The target is an Rrf2 family transcriptional regulator from an unclassified Candidatus Omnitrophota bacterium.

Target sequence: MKISAKTEYACQALLELALHWPKVEPVQINTIADKHKISLKFLPHILLQLKQFGYVESSRGQKGGYLLAKSPKEISLVDVVTHFNDLKIKGPVQRSKGKVGNVLAAIWEETDQVLLNHLKNINFEDIAQRERKLTKIPMYTI

Starting nanobody, numbered sequentially along the chain: QVQLQESGGGLVQPGGSLRLSCAASGTILRLHATGWYRQAPGKERELVASIAKGGSTGYAESVEGRFTISRDNVKNTLYLQMNSLKPEDTAMYYCRDARYGSWGQGTQVTVSS

Every structure and binding outcome here is computed, and none has been measured.

Problem: Which direction does predicted binding move with T34V/G35Y/T57S?

Solution: Downward. Neither the starting design nor this variant, altered in CDR1 and CDR2, is placed reliably on the target, so contacts cannot explain the drop.

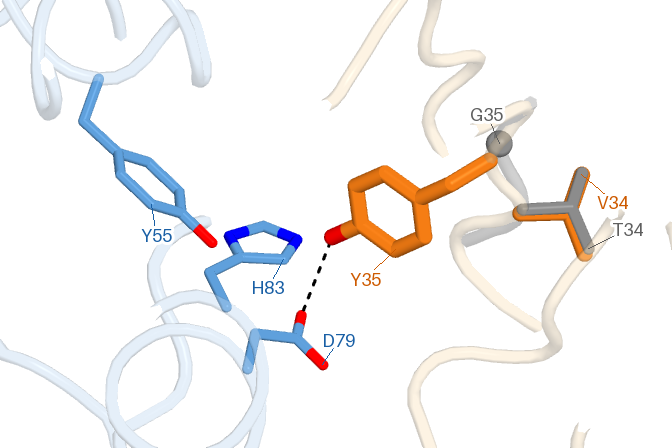
G35Y and T34V near target Y55, D79 and H83, with the old binder laid onto the new pose, old side chains in gray, new ones in orange and target residues in blue. Dashes in these pictures mark polar contacts in a single prediction; the description keeps to bonds found in a majority of the models.

Problem: Is the G54S variant predicted to bind less well than the starting design?

Solution: No; far better binding is predicted. The nanobody now settles into a defined position. In CDR2, S54 hydrogen-bonds to the backbone of target A69 through both its own backbone and its hydroxyl, and rests against target K70. Serine probably anchors the loop with a hydroxyl that glycine lacks. G54S is carried forward.

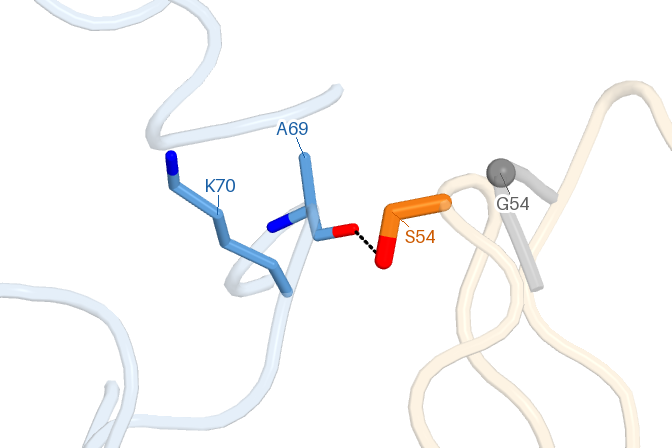
G54S beside target A69 and K70.

Problem: Assuming S54T/S56D/G101Q were built, would it beat the best design so far?

Solution: Probably not; it is predicted to fall far short, with no dependable placement. Previously, S54 held target A69, its CDR2 neighbor S56 hydrogen-bonded to target S71 and E74, and G101 in CDR3 grazed target K63. This variant alone cannot apportion the blame.

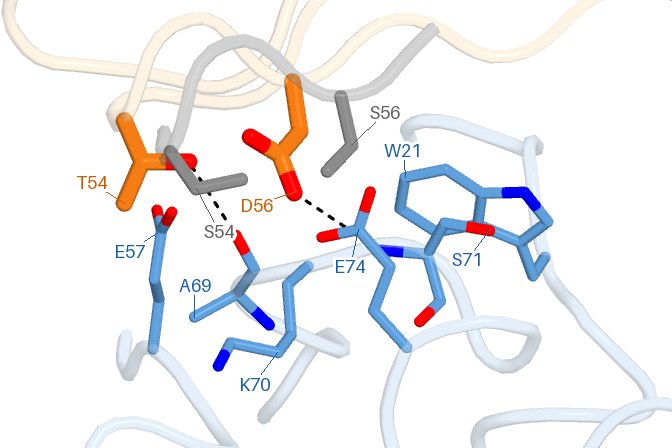
S56D and S54T with target W21, E57, A69, K70, S71 and E74.

Problem: Which way does computed binding move with S54T alone?

Solution: Downward. Threonine still hydrogen-bonds to the backbone of target A69, but the backbone-to-backbone bond and the contact with target K70 disappear. Binder A33 also loses its hold on target V24 and E57. The extra methyl group probably shifts a closely fitted loop.

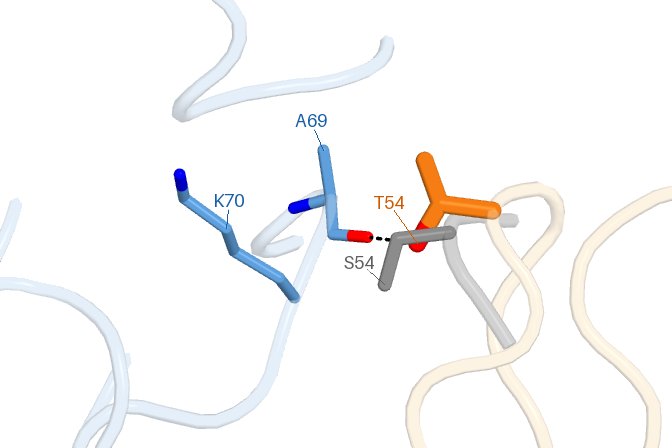
S54T beside target A69 and K70.

Problem: Would G58D be expected to bind less well than the best design so far?

Solution: Yes, weaker binding is predicted. In CDR2, G58 only brushes target W21 and P22, whereas aspartate presses against both and hydrogen-bonds to W21. However, the binder's framework residues Y37 and L47 lose contacts along target K23, V24 and E25. The new side chain may gain its local bond by displacing the wider surface.

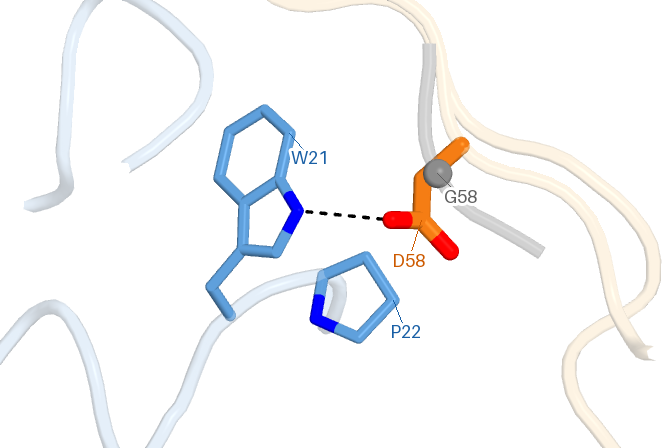
G58D beside target W21 and P22.

Problem: If G58I were built, would it outdo the best design so far?

Solution: Probably not; far weaker binding is predicted, and the model can no longer place the nanobody with confidence. Both a charged and a hydrophobic replacement fare worse than glycine, suggesting little room beside target W21 and P22, or a need for glycine's flexibility.

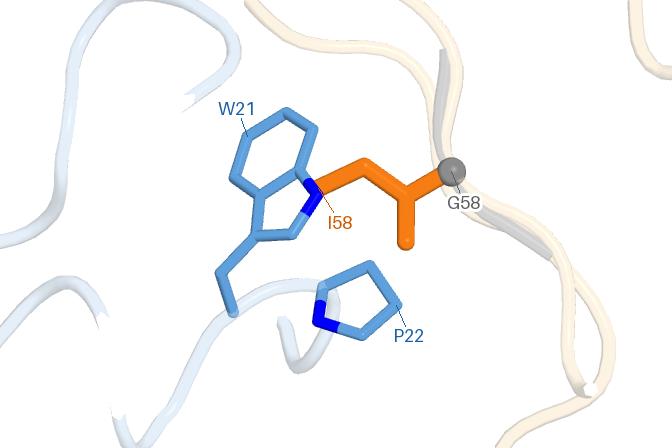
G58I beside target W21 and P22, with the variant laid onto the earlier design's pose.

Problem: Which direction does predicted binding take with L31T/A33M/S56D?

Solution: Upward. In CDR1, A33 rested only on target V24, while M33 reaches across target W21, P22, K23, V24 and L67 and keeps the backbone hydrogen bond to target E57. A flexible, nonpolar side chain suits this largely hydrophobic patch. Binder position 31 remains marginal, and D56 keeps the contacts with target K70 and S71 but loses the bond to E74. Methionine is a plausible source of the gain, though it is not isolated. All three mutations are carried forward.

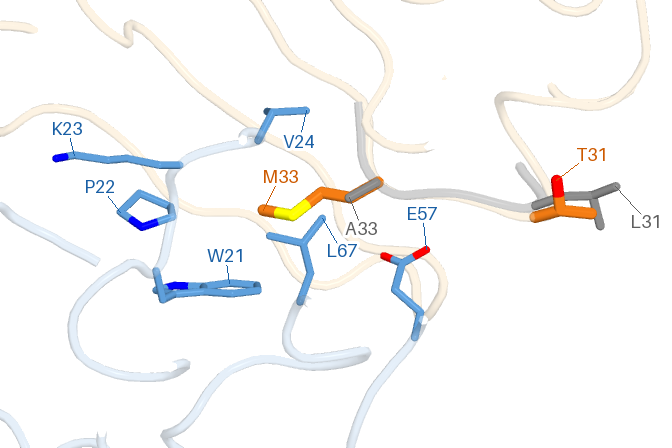
A33M and L31T with target W21, P22, K23, V24, E57 and L67.

Problem: Is A52D predicted to bind less well than the best design so far?

Solution: Yes, much weaker binding is expected, with no reliable binding position. In CDR2, A52 lies against target W21. Aspartate probably brings too much bulk and a poorly solvated charge to a spot that fits a methyl group.

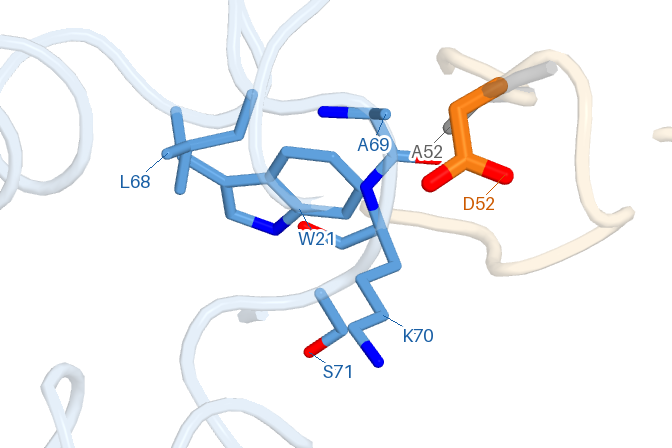
A52D near target W21 and L68 through S71, with the variant laid onto the earlier design's pose.

Problem: Assuming A98G were built, would it beat the best design so far?

Solution: Most likely, yes; binding is predicted to improve. In CDR3, A98 only skims target V24, P26, S59 and L67, whereas G98 makes a backbone hydrogen bond to S59. Binder H32 gains contact with target E57 and a bond to the S58 backbone, and binder R96 bonds to the target V24 backbone, although contacts with target E25 are lost. Removing the methyl group probably lets the loop sit closer. A98G is carried forward.

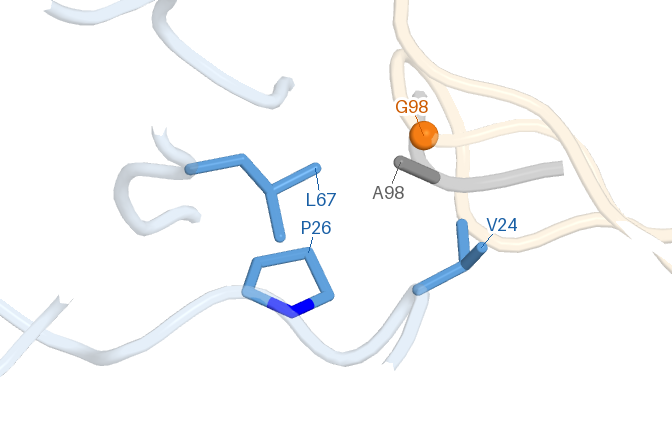
A98G near target V24, P26 and L67.

Problem: Where does modelled binding go with T57F?

Solution: Downward. At this CDR2 position, threonine and phenylalanine both make only glancing contact with target W21. The ring adds no useful contact, and the contacts do not explain the decline.

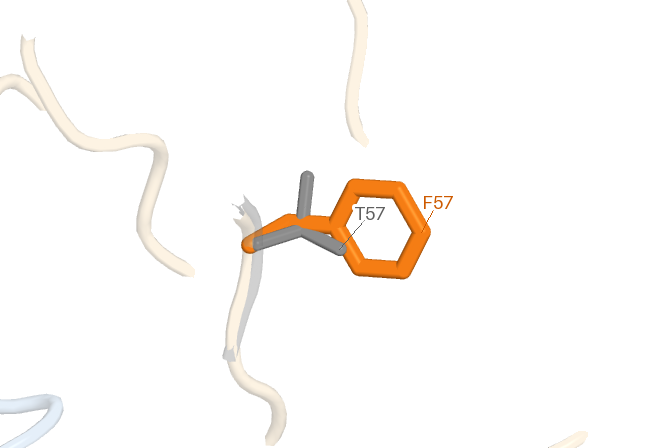
T57F, with no target residue close enough to be drawn.

Problem: Would T34W/G98L/R99N be expected to bind less well than the best design so far?

Solution: Yes, far weaker binding is predicted, and the placement becomes uncertain. Binder T34 had only grazed target V24, but G98 and R99 had made backbone hydrogen bonds along target S59, R60 and G61. Leucine may crowd a position where even alanine fares worse than glycine, though the other mutations could also contribute.

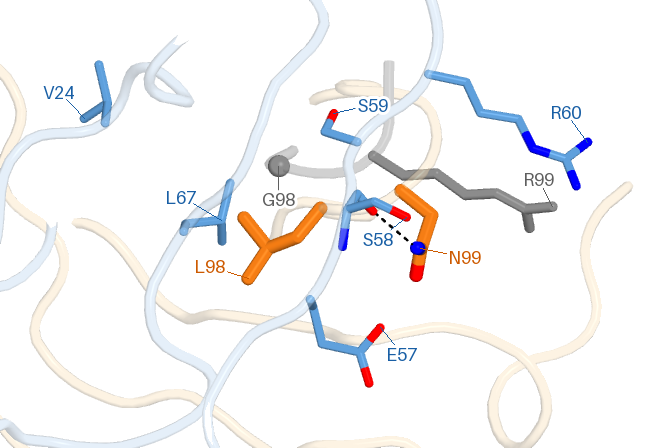
R99N and G98L with target V24, E57, S58, S59, R60 and L67.

Problem: If T31L were built, would it surpass the best design so far?

Solution: Probably not; they are predicted to be about even. Either residue scarcely reaches target E57, and neighboring binder H32 trades its bond to target S58 for one to E57. This reversal suggests that L31T contributed little to the earlier gain. T31 stays.

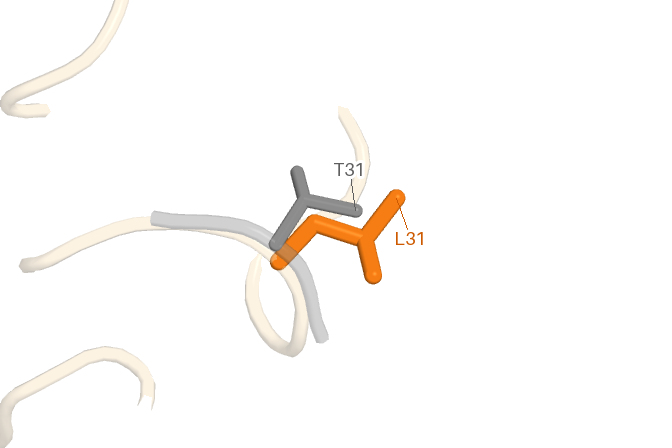
T31L, with no target residue near enough to be drawn.

Problem: Which direction does predicted binding move with R96S?

Solution: Sharply downward. In CDR3, R96 lies against target V24 and hydrogen-bonds to its backbone, while serine hardly reaches it. Binder H32 and M33 also lose contacts with target E57 and S58, and a bond regained between binder Y37 and target E25 does not compensate. Arginine's long reach probably steadies the wider interface.

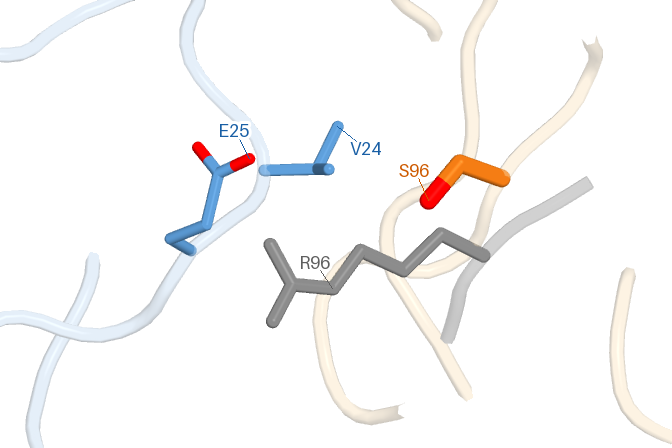
R96S beside target V24 and E25.

Problem: Is M33F/R99K/Y100M predicted to bind less well than the best design so far?

Solution: Yes, far weaker binding is expected, with no trustworthy placement. The mutations replace M33 on the target's hydrophobic patch and both R99 and Y100 beside target R60. A rigid phenylalanine may fit the patch less well than methionine, but the individual effects cannot be separated.

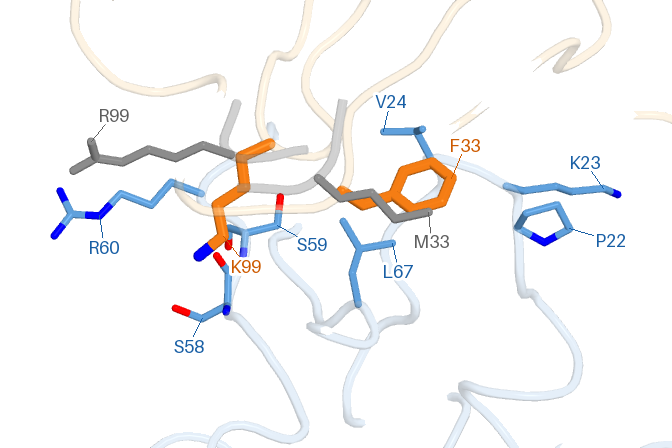
M33F and R99K near target P22 through V24, S58 through R60 and L67, with the variant laid onto the earlier design's pose.

Problem: Assuming R99L were built, would it beat the best design so far?

Solution: Probably not; the prediction has them roughly level. Leucine replaces a positive charge near target R60 with a nonpolar contact, which might seem helpful. Yet both residues make the same backbone hydrogen bonds to target S59, R60 and G61, suggesting that the main chain does the work here. R99 stays.

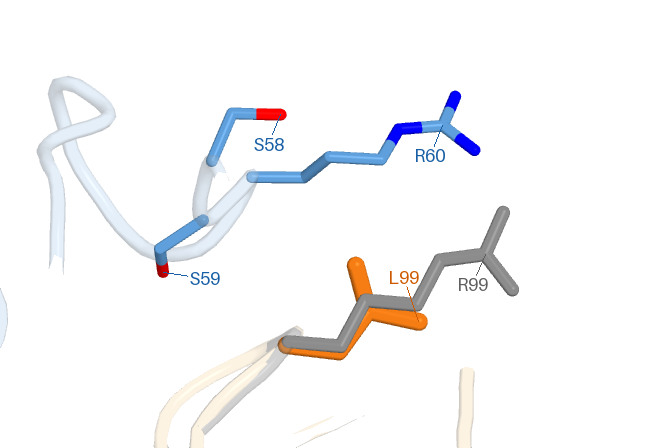
R99L beside target S58, S59 and R60.

Problem: Which way does computed binding move with T31S?

Solution: Nowhere; it stays about flat. Serine, like threonine, only brushes target E57, and binder H32 loses its bond to target S58 at little apparent cost. Position 31 seems to lie at a tolerant edge, and T31 stays.

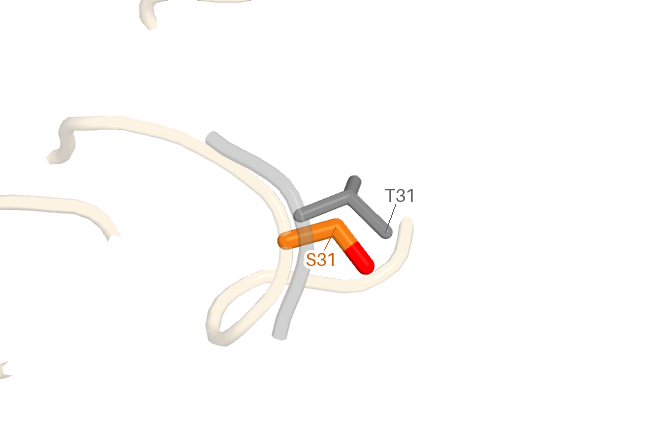
T31S, with no target residue close enough to be drawn.

Problem: Would G35I be expected to bind less well than the best design so far?

Solution: Yes, much weaker binding is predicted, and the nanobody loses its well-defined placement. In CDR1, G35 makes only slight contact with target V24. A branched side chain may fill space that V24 needs or disturb the nanobody's own packing.

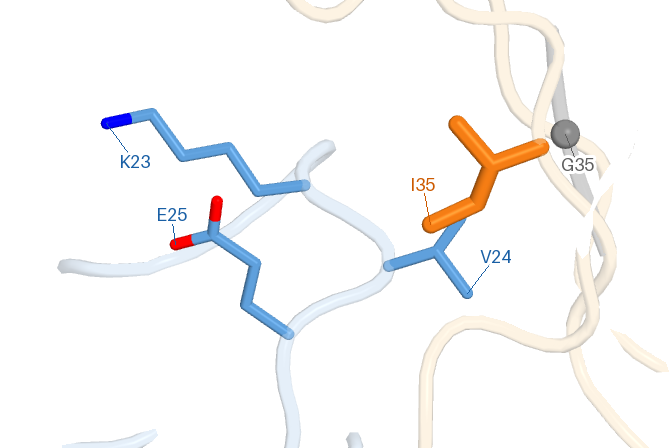
G35I near target K23, V24 and E25, with the variant laid onto the earlier design's pose.

The best design overall carries L31T/A33M/G54S/S56D/A98G. It has a confidently modelled interface and is predicted to bind far better than the start.

Final sequence: QVQLQESGGGLVQPGGSLRLSCAASGTILRTHMTGWYRQAPGKERELVASIAKSGDTGYAESVEGRFTISRDNVKNTLYLQMNSLKPEDTAMYYCRDGRYGSWGQGTQVTVSS

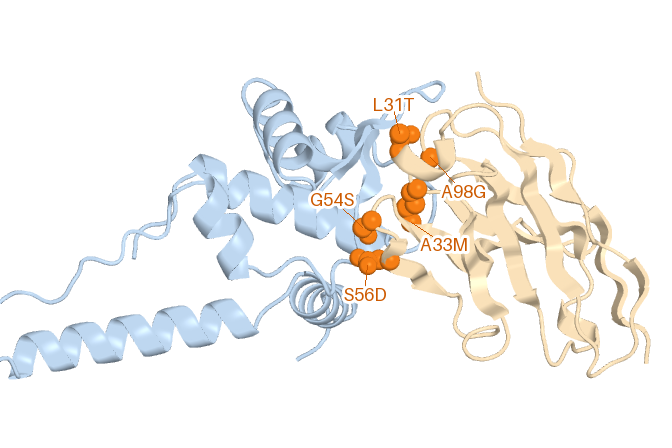
The whole final complex, with the target in pale blue, the binder in pale orange and side chains that differ from the start as orange spheres.

The predictions favor a binder that covers the target's W21 to V24 loop and hydrogen-bonds to the exposed backbone nearby. On that loop, they favor flexible, hydrophobic M33, which also reaches target L67, along with small A52 against target W21 and long R96 donating a hydrogen bond to target V24. Binder Y37, L47 and S50 complete this surface.

To one side, they favor a small, unbranched hydroxyl side chain at binder position 54 for target A69, with D56 accommodated against target K70 and S71. To the other, they favor glycine at binder position 98, so that CDR3 can bond along target S59 to G61, with binder H32 beside target E57 and S58 and binder Y100 against target R60. Binder position 99 accepts arginine or leucine, and position 31 accepts threonine, serine or leucine.

The predictions disfavor added bulk at binder positions 35, 54, 57, 58 and 98, aspartate at 52, and shortening R96 to serine. A new local contact is no advantage if the surrounding interface gives way to make room for it.